# Design review: a minibinder against WG repeat-containing protein

Target sequence: MDEETLNLLPCALETRHGATYVVARYLPKLFGGERGPLVARILPGSGWSYIDRSGKVVVRHVAIMDNYASEFHYGLVRVNQDGKWGLADQEGRLVVPPSYDGILDYQPGVGWKVCTGCRSKTDGEHSWFEGGDWITLDRRGRKIR

Starting binder sequence: RRRLALNLAAKQLRRLPGGRARVTYYNFNGKERTATIPLARVLALIESDDQQRFIKEMERARR

Backbone model:
Amino acid sequence: MDEETLNLLPCALETRHGATYVVARYLPKLFGGERGPLVARILPGSGWSYIDRSGKVVVRHVAIMDNYASEFHYGLVRVNQDGKWGLADQEGRLVVPPSYDGILDYQPGVGWKVCTGCRSKTDGEHSWFEGGDWITLDRRGRKIR
Amino acid sequence: RRRLALNLAAKQLRRLPGGRARVTYYNFNGKERTATIPLARVLALIESDDQQRFIKEMERARR
């Protein structure tokens, strides 16, 4: 073996009919210990993504929580694309298109708190939102205020 | 020879002198980064599907 570069993901993803798939040979390893219909993985070009059992990349740009993909609540998950936040369902439909400047994780008894005009802040360990106008969406992503 | 990497956060590995490797990977934000780490250690890590452990090890190696 020469001291050369090894490309570790040269053919891990493929595109079919406008959809992206993890190639089939990886699926047993991804779902061997997974009981649900989706598994979260970091993928090239889409960050944290949810992948279904056929290998289809269903949700892309899943927002990060605790160094992992955000989890679904009531069938919706936070997505963040280029600083804009939205909510996607388990089939990848953008129930709330990426349009808010921030979305807090679902709060039982409250809903999804969302903001416009707020700014994301971090001290390297924690992240929070400052300022802006806040409203609440119900569990289905619809405005209640 | 075909090399199977199960860790989808590991993009590329370049062997370096002294038993080290330069690894290109995707961090927790999905951003491409590089780190230098002992070759034997990274080979053990990339065969695992545990992206969180892998990324934490790469981030430590960058310090």

Every structure and every effect on binding described here was predicted by computation, and none was measured.

## 1. A5P+N29H+Q52A

The first candidate, A5P+N29H+Q52A, was superior to the starting binder by the score. In the binder's second helix, Q52 had hydrogen-bonded to the backbone of target N67 and rested against target Y68; alanine gave up the bond but packed against both residues. Binder loop residue P5 kept alanine's contact with target L8 and lost its backbone hydrogen bond to target Y26, while H29, in another binder loop, only grazed the target.

New hydrogen bonds appeared elsewhere, joining the backbones of binder K11 and G30 to those of target L9 and G45, and binder D50 to target Y68. These may have outweighed the losses, though no single change could be credited. The candidate became the working design.

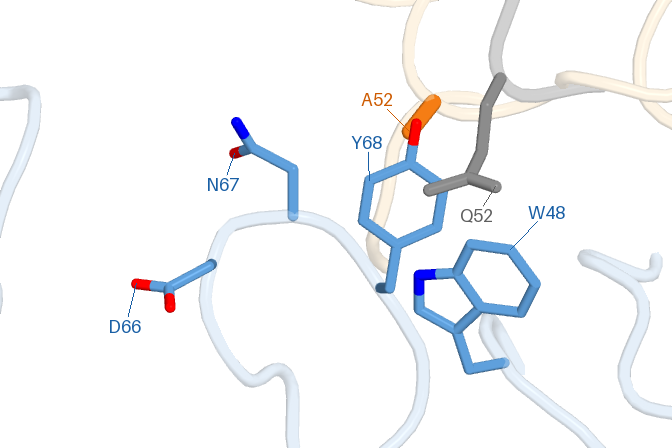
Binder change Q52A beside target W48, D66, N67 and Y68, with the old side chain gray, the new one orange and the target's residues blue. Each close-up shows one of several predicted models, with close polar atoms joined by dashes; the discussion ignores those that don't recur across predictions.

## 2. Q51E

Q51E was predicted to weaken binding. In the binder's second helix, Q51 had lain against target R41 and I42 and hydrogen-bonded to the I42 backbone; with glutamate, the binder could not be placed reliably. Glutamate has nearly the same shape but lacks the amide's hydrogen-bond donor, which that backbone may have required. Q51 was retained.

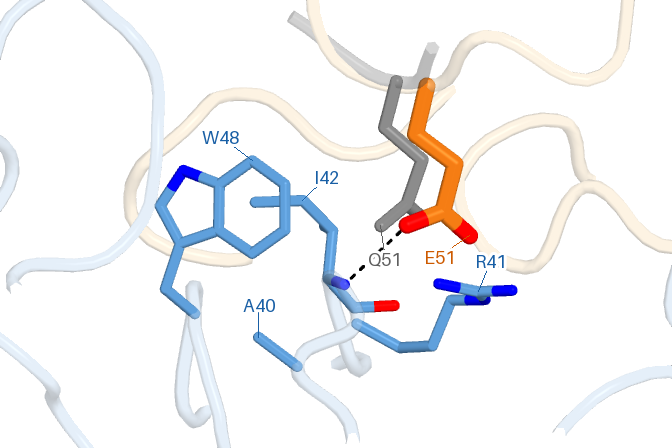
Binder change Q51E with target A40, R41, I42 and W48.

## 3. K11L

With K11L, the modelled interaction got much weaker. K11, in the binder's first strand, had made backbone-to-backbone hydrogen bonds with target L8 and L9, and the candidate yielded no dependable bound structure. Leucine could in principle make the same bonds, so these contacts did not explain the loss. The working design kept lysine.

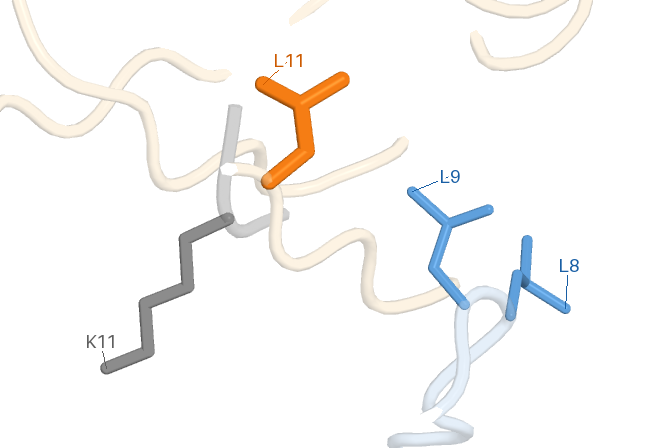
Binder change K11L next to target L8 and L9.

## 4. L6Q

L6Q left predicted binding about the same. Leucine in this binder loop had leaned on target K29, and glutamine did likewise, suggesting that the contact did not need a strongly hydrophobic side chain. The change was not carried forward.

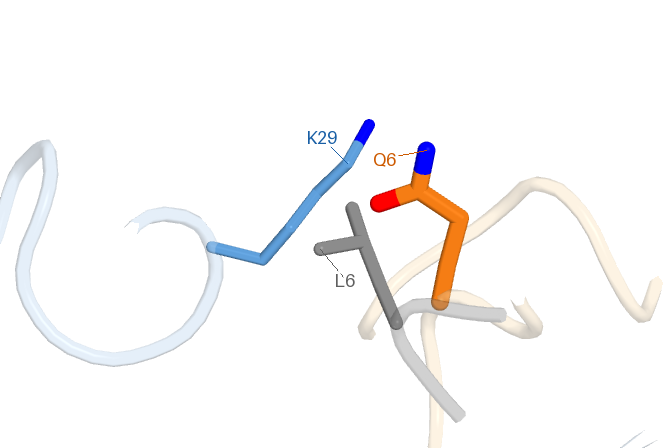
Binder change L6Q alongside target K29.

## 5. Q51R

The Q51R candidate was far inferior by the score and was set aside. Binder Q51 had engaged target R41 and I42, whereas arginine gave no trustworthy arrangement of the two chains. A longer, positively charged side chain may have been hard to accommodate beside target R41.

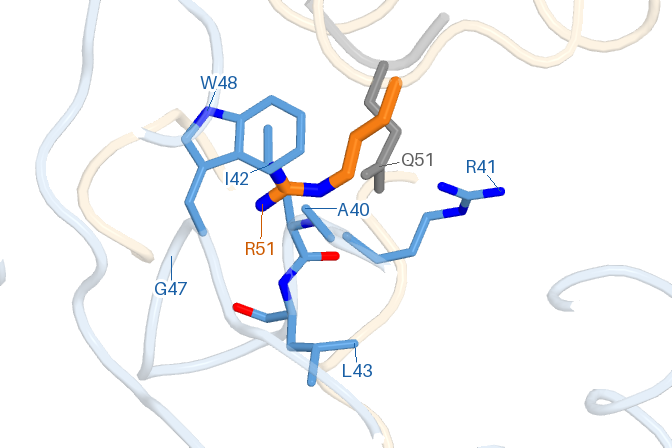
Binder change Q51R, overlaid on the earlier design's pose, with target A40, R41, I42, L43, G47 and W48.

## 6. A9I

A9I was predicted to strengthen binding greatly. Alanine in this binder loop had scarcely reached target L9 and I42, but isoleucine packed against I42, probably filling space beside that hydrophobic side chain. Neighbouring binder L8 shifted from target L9 to R41, and binder A52 lost its contact with target N67. A9I joined the working design.

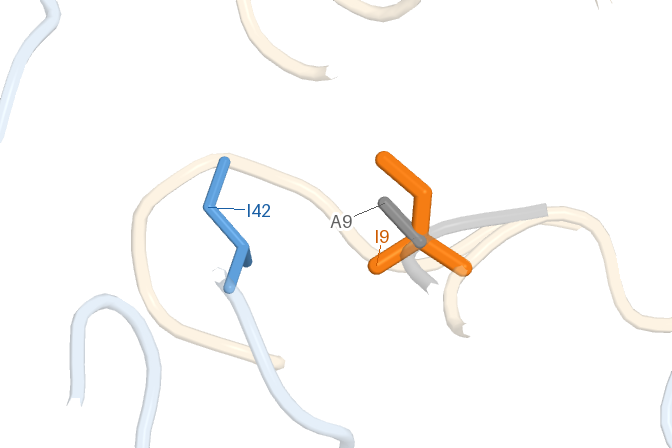
Binder change A9I beside target I42.

## 7. Q51E

Made in the design that now carried I9, Q51E left the modelled interaction much weaker. Glutamate only brushed target K29 and R41, losing glutamine's packing and its hydrogen bond to the target I42 backbone. Binder A52 also came off target Y68, although binder L6 gained a backbone hydrogen bond to target K29. Opposite charges nearby apparently could not replace the amide's fit, and the change was dropped.

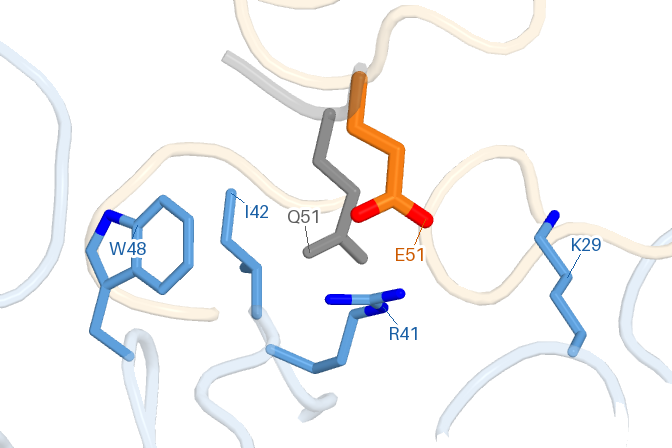
Binder change Q51E with target K29, R41, I42 and W48.

## 8. R15E+D50Y+Q51R

R15E+D50Y+Q51R was far inferior to the working design by the score. Beforehand, R15 in the binder's first strand had paired its backbone with target E4, binder loop residue D50 had lightly touched target Y68, and binder Q51 had held target R41 and I42. Afterwards, no reliable complex emerged. Glutamate may have been repelled by target E4, but Q51R had been very damaging alone and might have sufficed. None of the changes was kept.

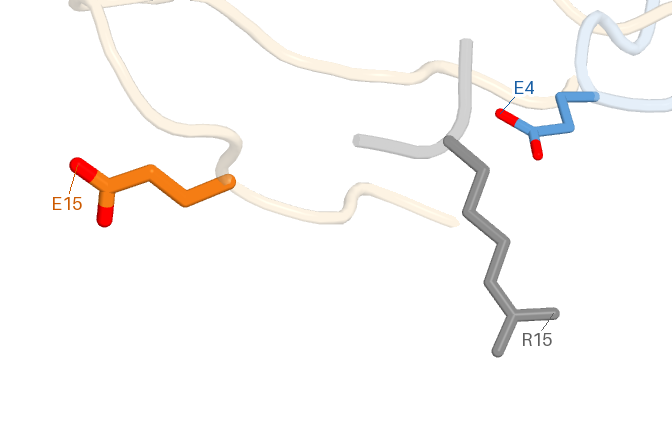
Binder change R15E, superimposed on the earlier design's pose, near target E4.

## 9. L13I

The modelled interaction was essentially unchanged by L13I. In the binder's first strand, both residues made a backbone hydrogen bond with target L6 and packed against target L8. Either branching pattern seemed to serve at this hydrophobic contact, and L13 stayed in the working design.

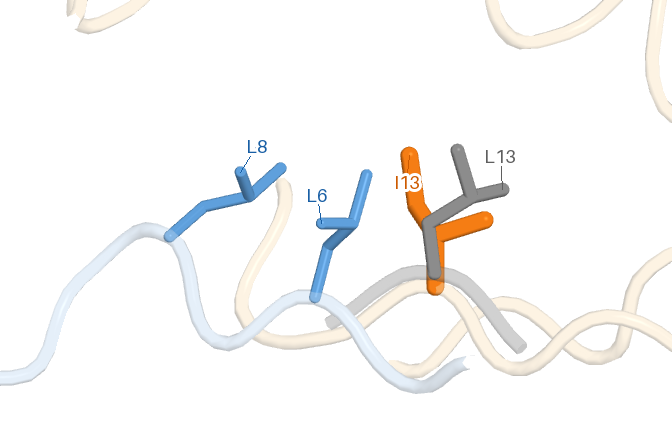
Binder change L13I with target L6 and L8.

## 10. I9F

I9F was predicted to weaken binding sharply. The binder loop lost isoleucine's contact with target I42, and phenylalanine merely skimmed target Y26. Binder L6 picked up target P10, while binder L8 met target A12 and L13. This suggested that the ring fitted poorly where isoleucine had sat and displaced the loop, so I9 was retained.

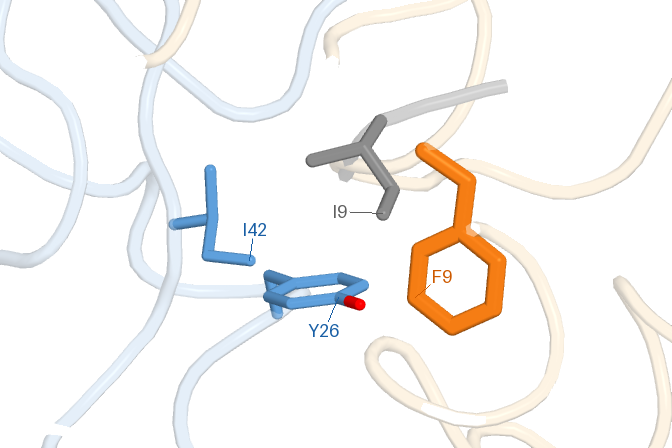
Binder change I9F with target Y26 and I42.

## 11. I55V

With I55V, the modelled interaction got stronger. Isoleucine in the binder's second helix had packed against target I42, whereas valine, one carbon smaller, made only marginal contact. The contacts alone did not explain the gain, although valine may have eased crowding where binder I9 and Q51 met the same target residue. I55V entered the working design.

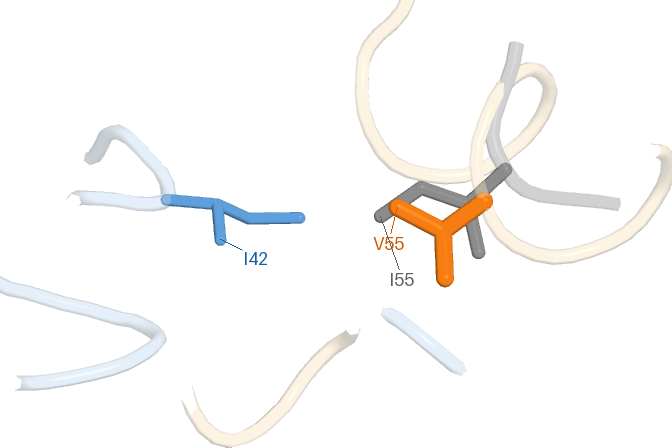
Binder change I55V next to target I42.

## 12. R15Y+Y26L+G30T

By the score, R15Y+Y26L+G30T was far inferior, and it was discarded. Each change affected a different binder strand. Binder R15 had held target E4 through packing, a backbone hydrogen bond and a salt bridge; binder Y26 had rested on target P44; and binder G30 had paired with the backbone of target G45.

The candidate had no credible docked position. Loss of the positive charge, the aromatic ring at position 26 or glycine's backbone freedom could each have contributed, but their effects were not separated.

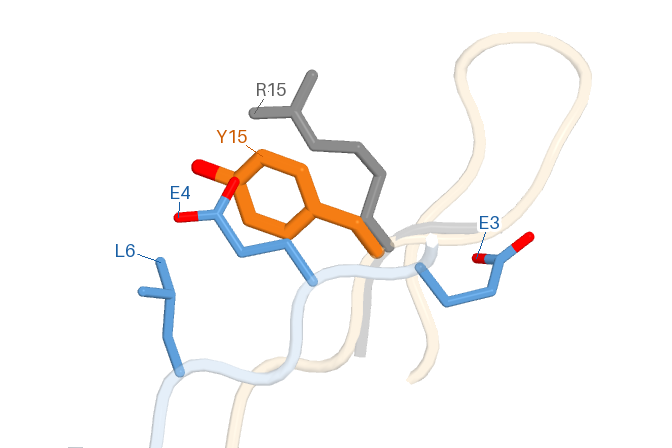
Binder change R15Y, placed on the earlier design's pose, with target E3, E4 and L6.

## 13. P5S+L6E+Q51P

P5S+L6E+Q51P made the modelled interaction much weaker. In the binder loop, S5 grazed target L8 and Y26 where proline had had no consistent partner, and E6 lay against target Y26 and K29 where leucine had met target L9 and Y26. Binder P51 barely reached target R41, I42 and W48 and lacked glutamine's hydrogen bond. The salt bridge from binder D49 to target R41 also disappeared. Losing Q51 was a plausible cause, though not isolated here, and the working design stood.

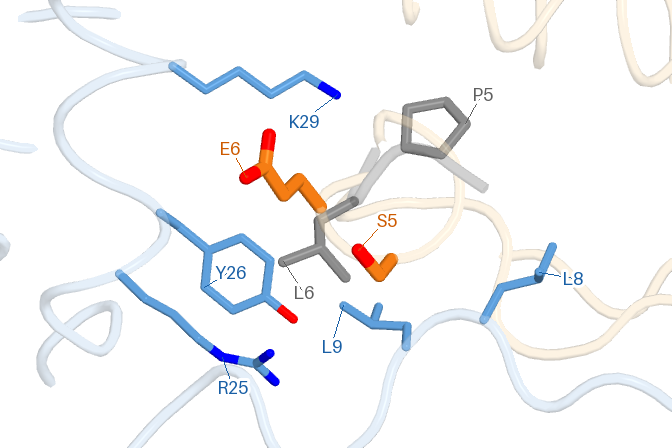
Binder changes L6E and P5S with target L8, L9, R25, Y26 and K29.

## 14. Q51R

In the design carrying I9 and V55, Q51R was predicted to weaken binding severely. Glutamine's packing on target R41 and I42 and its bond to the I42 backbone gave way to a complex too uncertain to interpret. The intervening changes had apparently made the site no more receptive to arginine, and binder Q51 remained.

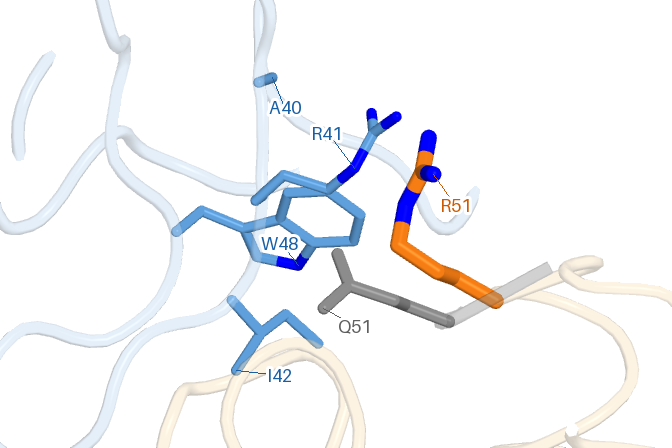
Binder change Q51R with target A40, R41, I42 and W48.

## 15. L8F+I9F+K56R

The L8F+I9F+K56R candidate proved far inferior by the score. In the binder loop, L8 had packed against target Y26 and L43, and I9 against target I42, while K56 in the binder's second helix had hardly touched target N67. No binding geometry could be assigned with confidence afterwards. I9F had already caused a large loss alone, so little could be inferred about the other two changes. All three were left behind.

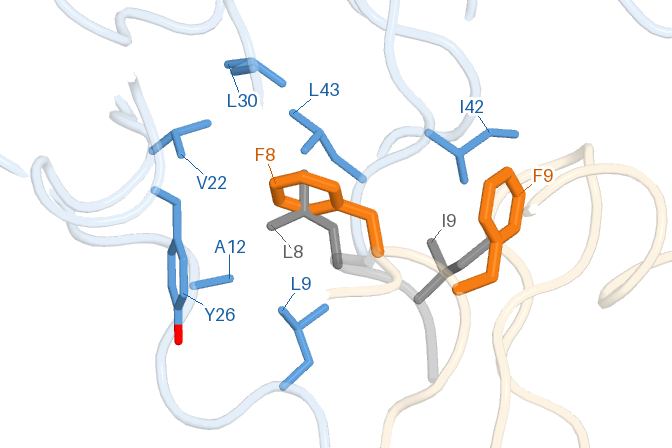
Binder changes L8F and I9F with target L9, A12, V22, Y26, L30, I42 and L43.

## 16. L6R

The modelled interaction got weaker with L6R. Leucine in the binder loop had sat against target L9 and Y26, but arginine made only a glancing contact with target K29. Binder Y26 gained a contact with target L9. A positive charge may have been unwelcome beside the target helix bearing R25 and K29, which would fit the earlier tolerance of neutral glutamine. Leucine was kept.

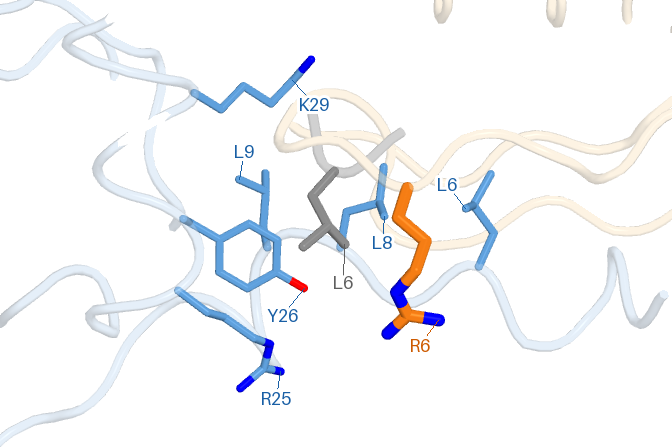
Binder change L6R with target L6, L8, L9, R25, Y26 and K29.

## 17. I9F+L13F+R14I

I9F+L13F+R14I was predicted to weaken binding greatly and was not adopted. This time binder F9 kept the contact with target I42. In the binder's first strand, F13 preserved the backbone bond to target L6 and added packing on target L6 and L8, while I14 met target E3 where arginine had only brushed target E4 and T5.

Elsewhere, binder F28 lost its backbone bond with target W48 and its contact with target I64, and binder Q51 came away from target R41. The added bulk may have shifted the binder, gaining local contacts at the expense of more distant ones.

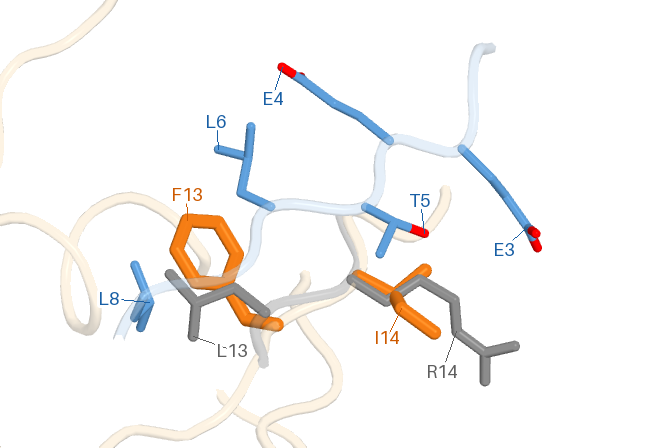
Binder changes L13F and R14I with target E3, E4, T5, L6 and L8.

## 18. L6F

L6F was about level with the working design by the score. Phenylalanine in the binder loop exchanged leucine's contacts with target L9 and Y26 for packing on target K29. As with glutamine, an uncharged replacement appeared acceptable without offering an advantage, and it was not taken up.

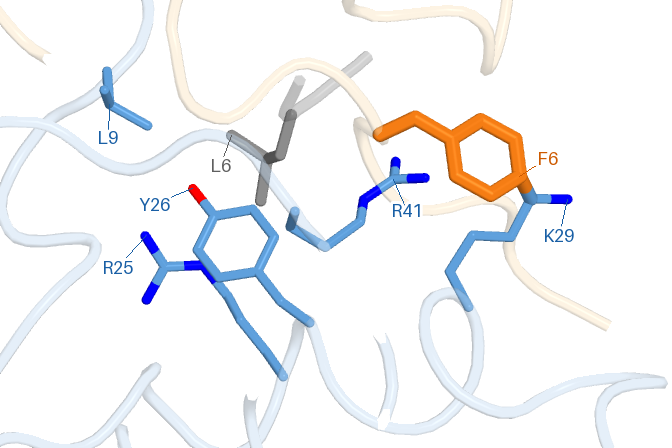
Binder change L6F with target L9, R25, Y26, K29 and R41.

## The final design and what the target wants

The best design was candidate 11, which carried A5P+A9I+N29H+Q52A+I55V and was far superior to the start by the score.

Final binder sequence: RRRLPLNLIAKQLRRLPGGRARVTYYNFHGKERTATIPLARVLALIESDDQARFVKEMERARR

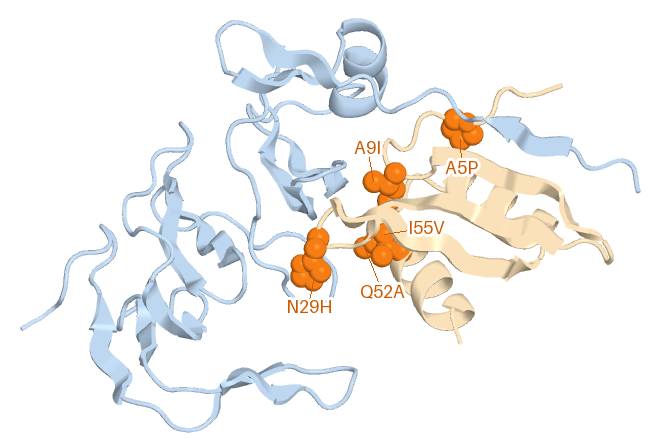
The whole final complex, with the target pale blue, the binder pale orange and the side chains that differ from the start as orange spheres.

The predictions favored a close fit around target I42. The clearest gain came from isoleucine at binder position 9, where alanine seemed too small and phenylalanine too bulky. With I9 present, valine was preferred to isoleucine at binder position 55. At binder position 51 they favored glutamine, packed against target R41 and I42 and hydrogen-bonded to the I42 backbone, with binder D49 forming a salt bridge to R41 nearby.

Backbone pairing also carried the modelled interface, joining binder L13, R15, F28 and G30 to target L6, E4, W48 and G45, respectively. Around these bonds, binder R15 formed a salt bridge with target E4, binder L8 met target Y26 and L43, binder Y26 covered target P44, and binder F28 lay against target I42, I64 and N67. Those side chains were never tested singly, and binder P5, H29 and A52 were supported only as a group.

The predictions allowed leucine or isoleucine at binder position 13, and uncharged leucine, glutamine or phenylalanine at position 6. In the binder, they argued against arginine at 6, phenylalanine at 9, leucine in place of K11, and every replacement tried for Q51.